Side-chain requirements for a nanobody against a YbaB/EbfC protein

A site that mixes exposed backbone, hydrophobic side chains and charges of both signs poses an awkward chemical problem: a binder must cover the nonpolar surface while compensating the polar groups that it deprives of water. The target, a YbaB/EbfC family nucleoid-associated protein from unclassified Candidatus Peregrinibacteria, presented such a site, with a strand lying beside helices and isoleucines set among lysines and glutamates.

The target sequence was: MSVHMGLFDKAKNVYSIQKQAKAIKNELKKIHIEAESDGMKITMSGEQDFIECALTDELWTELTSSPYGKKKLGELFVKVAQKAVKKAQEIGSAKMKNIWGQLGG

The starting nanobody (VHH) sequence was: QVQLQESGGGLVQTGGSLRLSCKASGRTSSIKTMAWSRQAPGKQREFVASITTSDGKTYYSGSVKGRFTVSRDNAKETVYLQMNDLKPEDSAVYYCAAAEFIITNPTDAVFDYWGRGTQVTVSS

The predicted pose of the binder on its target:
Amino acid sequence: MSVHMGLFDKAKNVYSIQKQAKAIKNELKKIHIEAESDGMKITMSGEQDFIECALTDELWTELTSSPYGKKKLGELFVKVAQKAVKKAQEIGSAKMKNIWGQLGG
Amino acid sequence: QVQLQESGGGLVQTGGSLRLSCKASGRTSSIKTMAWSRQAPGKQREFVASITTSDGKTYYSGSVKGRFTVSRDNAKETVYLQMNDLKPEDSAVYYCAAAEFIITNPTDAVFDYWGRGTQVTVSS
């Protein structure tokens, strides 16, 4: 008897948590993170959408005057993009952690 | 590591003003965003205002926009929150916060470092 009531309440709690997770996902779309290193800046949403990649004039001059500029550009992109992704994942995990606590752990 | 210490909290009447300060110490060169959040009894901590260290751009929650102003003194590694036209619903523990990233339209989840908080109480 009480087990049926407990399962029904947990099912309602799960649906409420899924609705909250959807709302958090939409909230994360509005957050922009700018990661920067060595003159490259990547802007990413909290949901990990790439929005912009910008280079300073100084970096562009360095890249275009070096025989290794293409390789450096690619390596720098990976470095800066990984910084942005890690931060976005941390933010997303922090927001979702509170929801999991509501399920009782 | 970065340490944040708030000051300036207290008791004030409705319609009054307070100015909060937060001094950052430690490896502060890594900080790209400084901010204020607040937590009232029985409520979740919420974002109030932030300022980007490089260009001074500011962001405010809707509940405080037009009444609160965040500012920064780069030479002293200090951020301020000027709170005007205070209301009882502004009563909370106010926390200083910081992140190592430039963040636009922030929420409470984005910050890497937190102070211990300072109490602000607005009486009727």
């Amino acid at each position: 008897m009480s087990v049926h009531m407990g399962l029904f309440d947990k099912a309602k709690n799960v649906y409420s948590i899924q609705k909250q997770a959807k709302a958090i996902k939409n909230e994360l779309k509005k957050i922009h993170i700018e990661a920067e290193s060595d003159g490259m800046k990547i802007t990413m949403s909290g949901e990990q959408d790439f929005i912009e990649c910008a280079l300073t004039d100084e970096l562009w001059t360095e890249l275009t005057s070096s025989p290794y500029g293409k390789k450096k550009l690619g390596e720098l992109f990976v470095k800066v993009a990984q910084k942005a992704v890690k931060k976005a994942q941390e933010i997303g995990s922090a927001k979702m952690k509170n929801i999991w606590g509501q399920l009782g752990g | 590591q970065v340490q944040l210490q708030e000051s300036g909290g207290g008791l004030v009447q409705t319609g009054g003003s307070l100015r909060l300060s937060c001094k950052a110490s430690g490896r502060t060169s890594s900080i790209k965003t400084m901010a204020w959040s607040r937590q009232a009894p029985g409520k979740q901590r919420e974002f109030v205002a932030s300022i980007t260290t490089s260009d001074g751009k500011t962001y405010y929650s809707g509940s405080v926009k037009g009444r609160f102003t965040v500012s920064r003194d780069n030479a002293k590694e200090t951020v301020y929150l000027q709170m005007n036209d205070l209301k009882p619903e502004d009563s909370a523990v106010y926390y200083c916060a910081a992140a190592e990233f430039i963040i636009t339209n922030p929420t409470d989840a984005v910050f890497d470092y937190w102070g211990r908080g300072t109490q602000v109480t607005v009486s009727s």

All structures, and all judgments of whether a mutation strengthened, weakened or preserved binding, came from computation rather than measurement. Residues were numbered sequentially along each chain, without an antibody numbering scheme.

The starting nanobody met the target through its third complementarity-determining loop, CDR3, where all mutations lay unless otherwise noted. Each mutant was made from and compared with the template, meaning the best design up to that point, and its mutations were carried forward only if it became the new template.

1. D112L replaced binder Asp112, which formed a salt bridge with target Lys87 but also sat near the like charge of target Glu90. The mutant was a far poorer predicted binder and could not be placed confidently on the target. Leucine removed both the attraction and the possible repulsion, so the result suggested that the salt bridge mattered more.

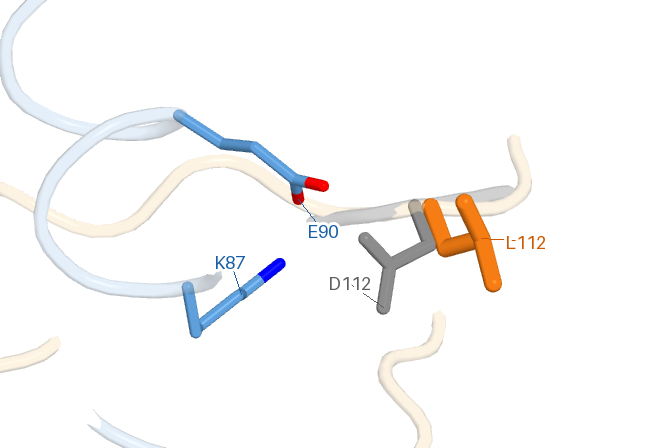
D112L is overlaid on the template's pose near target Lys87 and Glu90, with the old side chain in gray, the new one in orange and target residues in blue. The close-ups each come from a single predicted structure, whose polar contacts are dashed; a bond that most other predictions lack is treated as absent in the text.

2. F101Y added a hydroxyl to binder Phe101, whose ring rested against target Ile33, Ala35, Lys83 and Lys87. Predicted binding was reduced, and no reliable arrangement of the complex emerged. Lysines have long hydrocarbon stems, making this patch less polar than its charges implied, and a hydroxyl there may have lost water without gaining a partner.

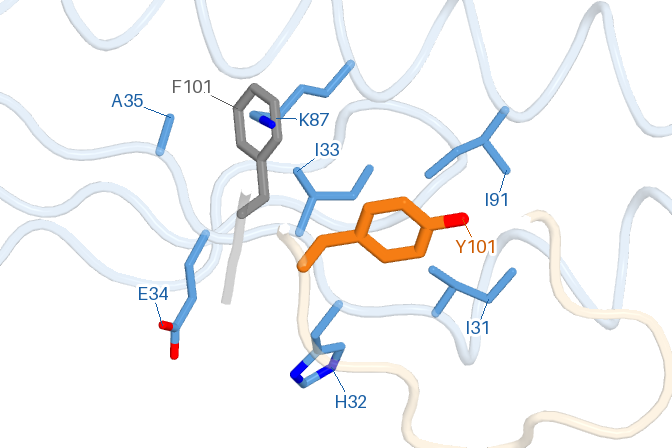
F101Y is shown with target residues Ile31 to Ala35, Lys87 and Ile91.

3. I102Y+N105V altered binder Ile102, which lay against target Glu34 and paired with its backbone, and binder Asn105, which hydrogen-bonded to the backbone of target Lys30. The mutant scored below the template, and its binding geometry was uncertain. The bulk of tyrosine or the loss of the asparagine amide could have been responsible, but the two effects were not separated.

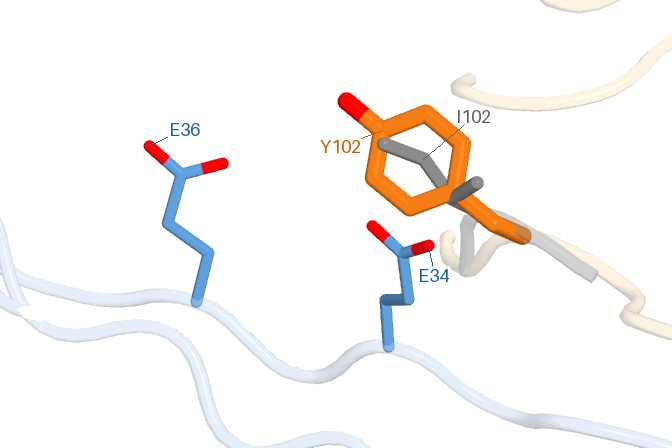
I102Y is overlaid on the template's pose beside target Glu34 and Glu36.

4. T104S removed a methyl group from binder Thr104, which shared a backbone hydrogen bond with target His32. The modelled interaction became stronger, and this mutant became the template. Ser104 kept the bond and also packed against His32, while binder Thr107 lost its contact with target Ile31. An unbranched side chain may have let the loop settle more comfortably along the strand.

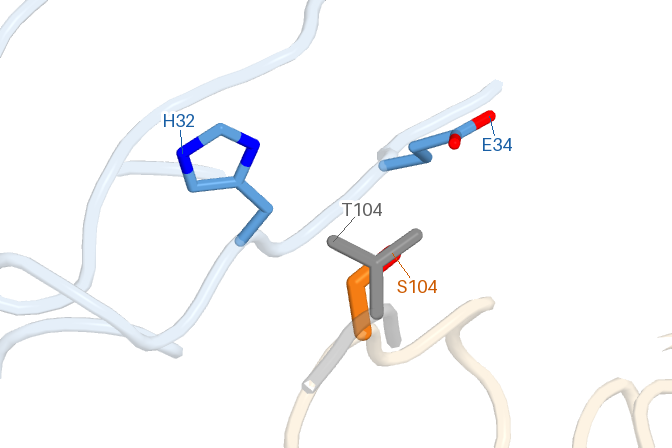
T104S is shown beside target His32 and Glu34.

5. F101Y was made again, now on the template carrying Ser104, where binder Phe101 touched target Ile33, Ala35 and Lys87. It was predicted to impair binding severely. Tyr101 retained contact with Ile33 and Lys87 but not Ala35, and binder Ile103 ceased to pack against target Ile33. The hydroxyl probably displaced the ring and disturbed the adjoining stretch of loop.

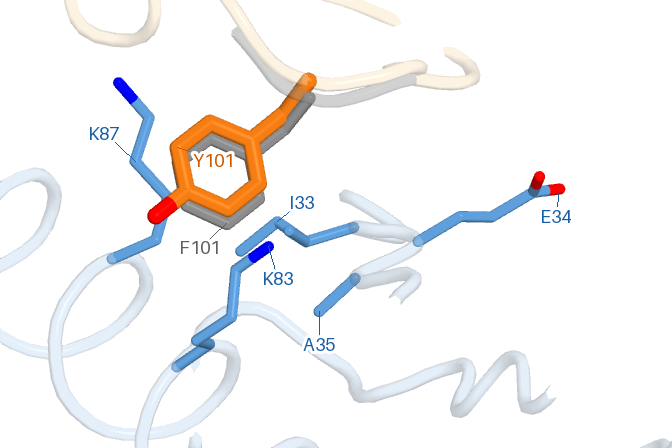
F101Y is shown among target Ile33, Glu34, Ala35, Lys83 and Lys87.

6. I102N+A109Q introduced amides at binder Ile102, which contacted target Glu34, and binder Ala109, which touched target Lys95. Predicted binding was improved, and both mutations entered the template. Asn102 preserved the existing contacts with Glu34 and added a hydrogen bond to it. Gln109 lay against target Ala94 and Lys95, and both it and binder Thr107 formed hydrogen bonds to Lys95, although binder Ile103 lost its packing against target Ile33. The added polar contacts plausibly explained the gain, but neither mutation could be credited alone.

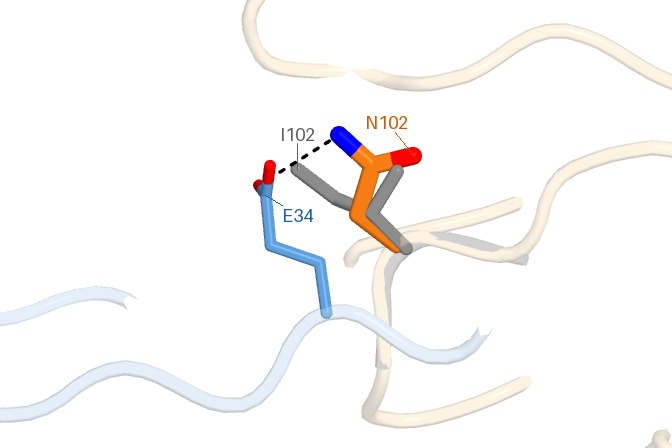
I102N is shown next to target Glu34.

7. F101I substituted a branched aliphatic side chain for the binder ring that covered target Ile33, Ala35 and Lys87. The mutant scored far below the template and yielded no dependable model of the complex. Hydrophobicity alone appeared insufficient, perhaps because isoleucine lacked the reach and flat face of phenylalanine.

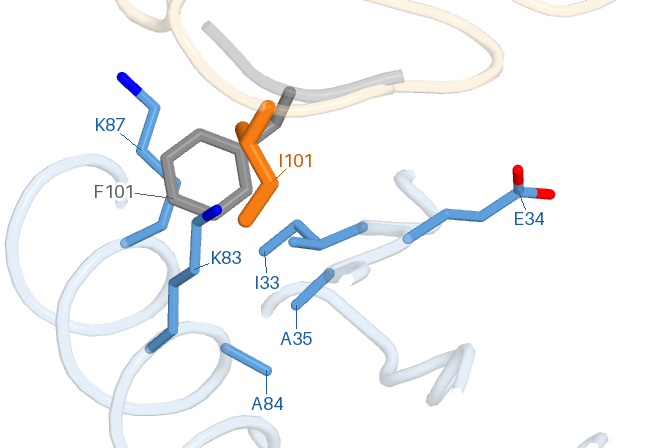
F101I is shown with target Ile33, Glu34, Ala35, Lys83, Ala84 and Lys87.

8. F101W+D112M enlarged the binder ring lying on target Ile33, Ala35 and Lys87, and replaced the aspartate paired with Lys87. The modelled interaction became much weaker, with no trustworthy placement of the nanobody. Given the D112L result, loss of the salt bridge could have sufficed, so the effect of tryptophan itself remained unresolved.

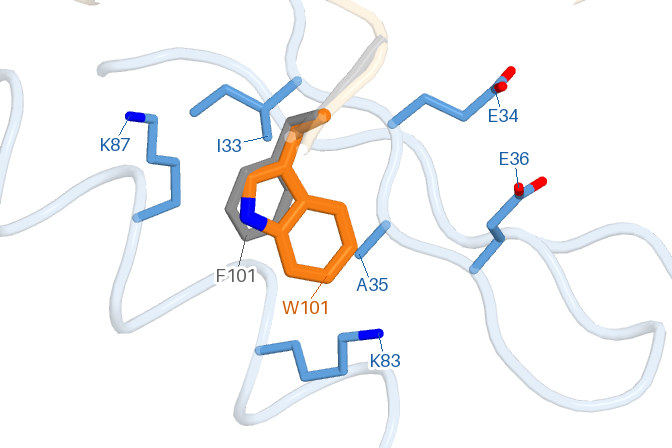
F101W is overlaid on the template's pose near target Ile33 to Glu36, Lys83 and Lys87.

9. F101L placed leucine where binder Phe101 met target Ile33, Ala35 and Lys87. The mutant was a poorer predicted binder. Leu101 still reached Ile33 and Lys87 but no longer packed against Ala35, suggesting that the smaller side chain filled only part of the surface covered by the ring.

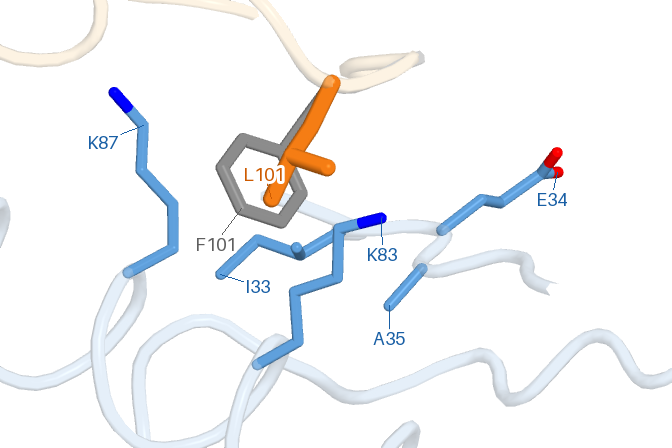
F101L is shown among target Ile33, Glu34, Ala35, Lys83 and Lys87.

10. D112V exchanged binder Asp112, the partner of target Lys87 and a neighbour of target Glu90, for a compact hydrophobic residue. Predicted binding was greatly reduced, and the contacts could not be assigned with confidence. The similar behaviour of valine and leucine pointed to the missing carboxylate more than to the size of its replacement.

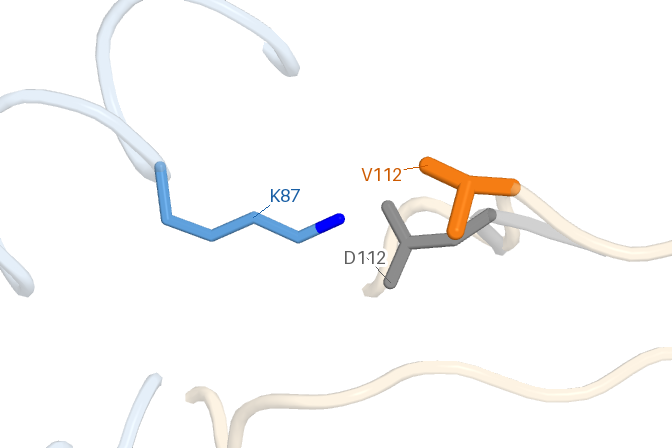
D112V is overlaid on the template's pose beside target Lys87.

11. S104Q lengthened binder Ser104, whose backbone paired with that of target His32. Predicted binding was essentially unchanged, and the template kept serine. Gln104 maintained the pairing, rested against His32 and hydrogen-bonded to target Glu34, while binder Gln44 gained a hydrogen bond to target Asn98. These additions brought no evident benefit, possibly because ordering and desolvating a flexible side chain offset them.

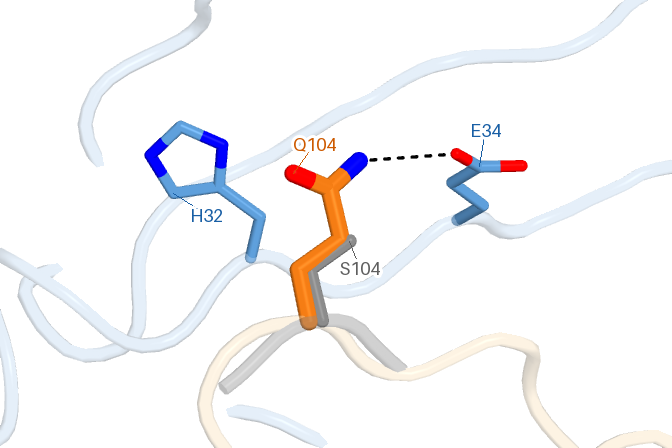
S104Q is shown with target His32 and Glu34.

12. V110T swapped a methyl for a hydroxyl in binder Val110, which nestled against target Ile31 and Ile91 and hydrogen-bonded through its backbone to target Lys87. The mutant was a better predicted binder and became the template. Thr110 made the same contacts, consistent with its similar shape, so they did not explain the improvement.

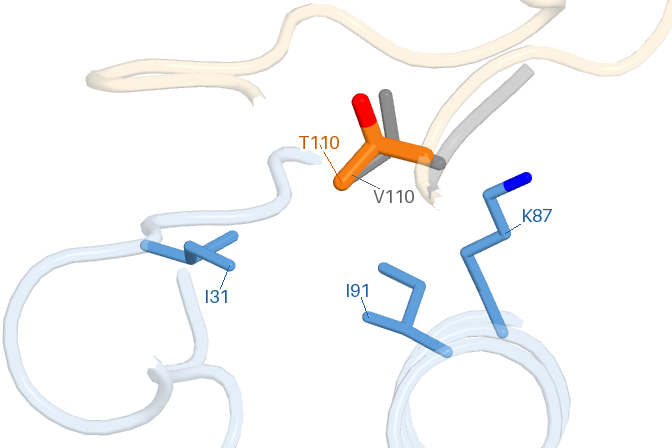
V110T is shown among target Ile31, Lys87 and Ile91.

13. N102K put a positive charge in place of binder Asn102, which engaged target Glu34 through packing, backbone pairing and a further hydrogen bond. It was predicted to improve binding and was carried forward. Lys102 gave up that further bond but kept the other contacts, and binder Phe101 regained contact with target Lys83. General attraction to the acidic strand may have helped, although no salt bridge was seen.

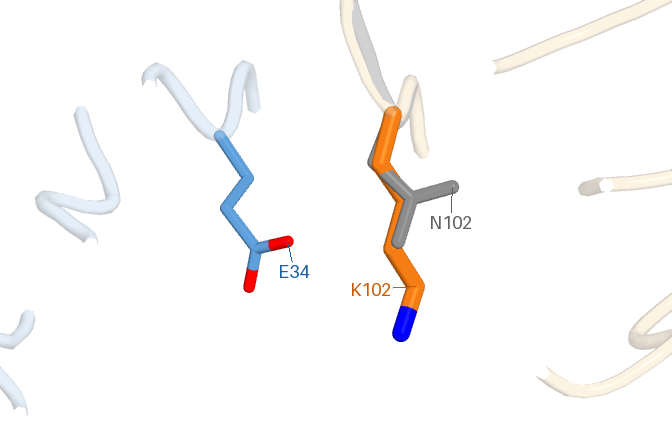
N102K is shown next to target Glu34.

14. K32R changed binder Lys32, a CDR1 residue that only grazed target Glu36. The mutant scored about level with the template and was not adopted. Arg32 formed a salt bridge with Glu36, and binder Gln44 gained a hydrogen bond to target Asn98. A charge pair at the margin of the interface may have offered little more than the water it replaced.

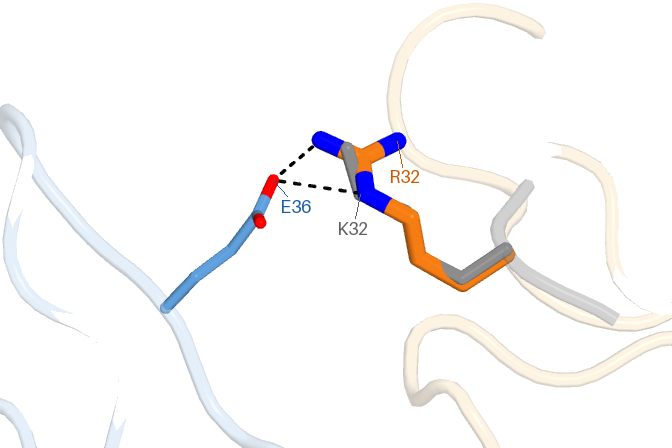
K32R is shown beside target Glu36.

15. F111Y added a hydroxyl to binder Phe111, which made only glancing contact with target Lys87. The modelled interaction became far weaker. Tyr111 had no persistent contact with the target, but so small a loss hardly accounted for the outcome. Phenylalanine may instead have supported the shape of CDR3 from within the nanobody.

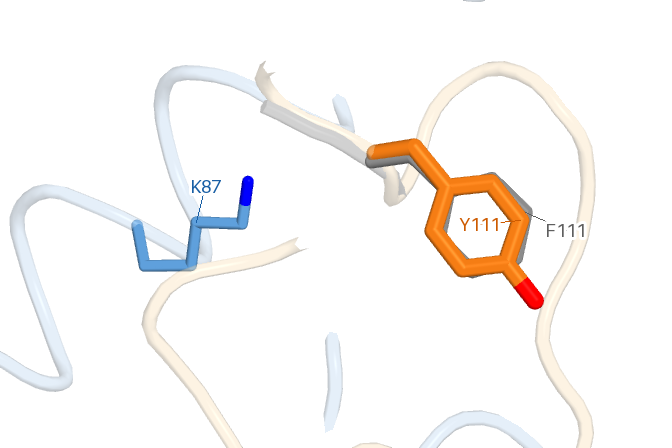
F111Y is shown near target Lys87.

16. F101Y+T110H altered binder Phe101, which lay on target Ile33, Ala35, Lys83 and Lys87, and binder Thr110, which contacted target Ile31, Ile91 and Lys87. The mutant scored far below the template, and its position on the target was unreliable. Tyrosine had already been unfavorable alone, so any additional cost of the bulkier histidine could not be established.

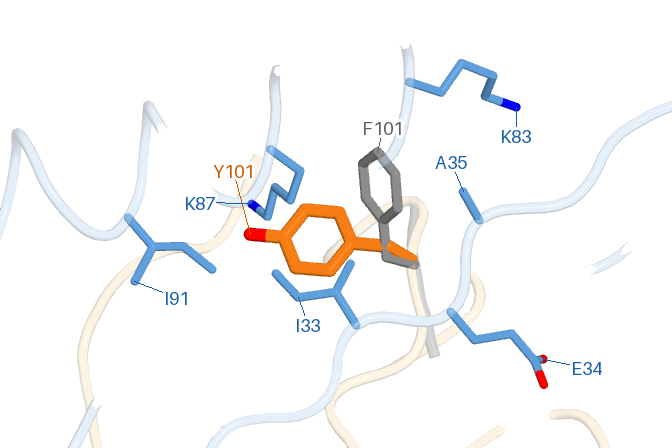
F101Y is overlaid on the template's pose among target Ile33 to Ala35, Lys83, Lys87 and Ile91.

17. I103P+D112L replaced binder Ile103, which brushed target Ile31, His32 and Lys87, together with the aspartate bridged to Lys87. Predicted binding was sharply reduced, and no well-defined complex was obtained. Proline might have distorted the segment paired with the target strand, but D112L alone had caused a large loss on an earlier template.

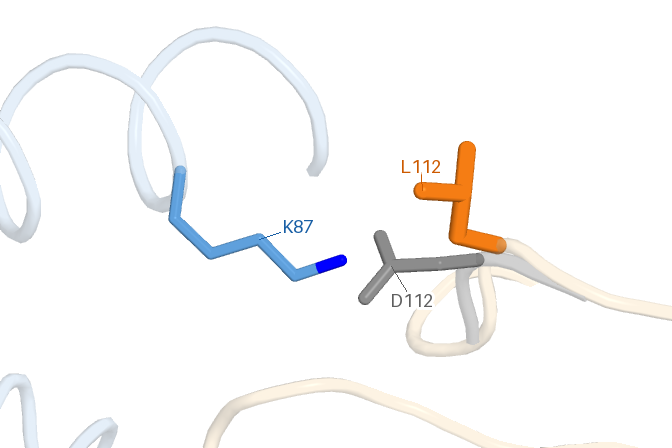
D112L is overlaid on the template's pose next to target Lys87.

18. N105Y put an aromatic ring in place of binder Asn105, which hydrogen-bonded to the backbone of target Lys30. Predicted binding stayed about the same, and asparagine was retained. Tyr105 lost the bond and only skimmed target Lys30 and Ile31, suggesting that this hydrogen bond contributed little.

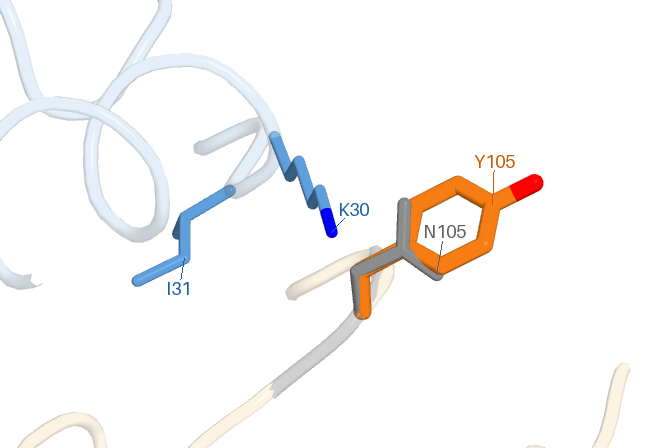
N105Y is shown beside target Lys30 and Ile31.

The best design overall was mutant 13, which carried I102K+T104S+A109Q+V110T relative to the starting nanobody. It was a far better predicted binder than the start, and its interface was modelled with confidence.

Its sequence was: QVQLQESGGGLVQTGGSLRLSCKASGRTSSIKTMAWSRQAPGKQREFVASITTSDGKTYYSGSVKGRFTVSRDNAKETVYLQMNDLKPEDSAVYYCAAAEFKISNPTDQTFDYWGRGTQVTVSS

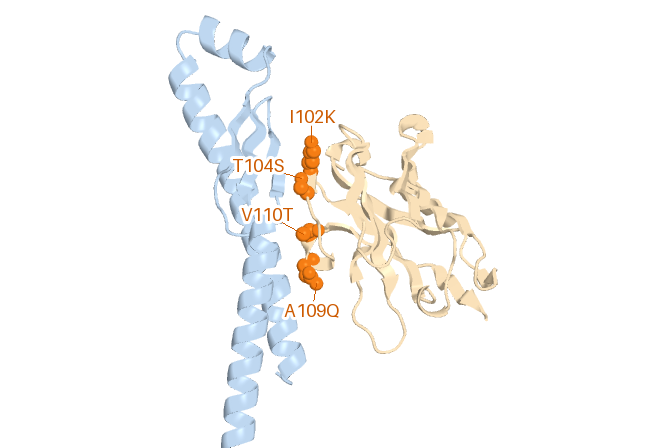
The whole final complex is shown with the target in pale blue, the binder in pale orange and the side chains that differ from the start as orange spheres.

Taken together, the predictions favored a CDR3 that paired its backbone with target His32 and Glu34 and was anchored by binder Phe101 and Asp112. Position 101 was best served by a plain phenyl ring over target Ile33, Ala35, Lys83 and Lys87, and position 112 by a carboxylate facing target Lys87, despite the nearby target Glu90. Along the strand, the predictions preferred lysine at binder position 102 and serine at 104, where glutamine did about as well. They also favored threonine at binder position 110, against target Ile31 and Ile91, and glutamine at 109, against target Ala94 and Lys95, although the glutamine was introduced only as part of a pair.

The mutations to avoid, according to the same predictions, were tyrosine or aliphatic residues at binder position 101, hydrophobic replacements for Asp112, and tyrosine in place of Phe111, even though that residue scarcely met the target. Binder positions 32 and 105 tolerated the single mutations tried, and an extra salt bridge or hydrogen bond did not by itself ensure stronger predicted binding.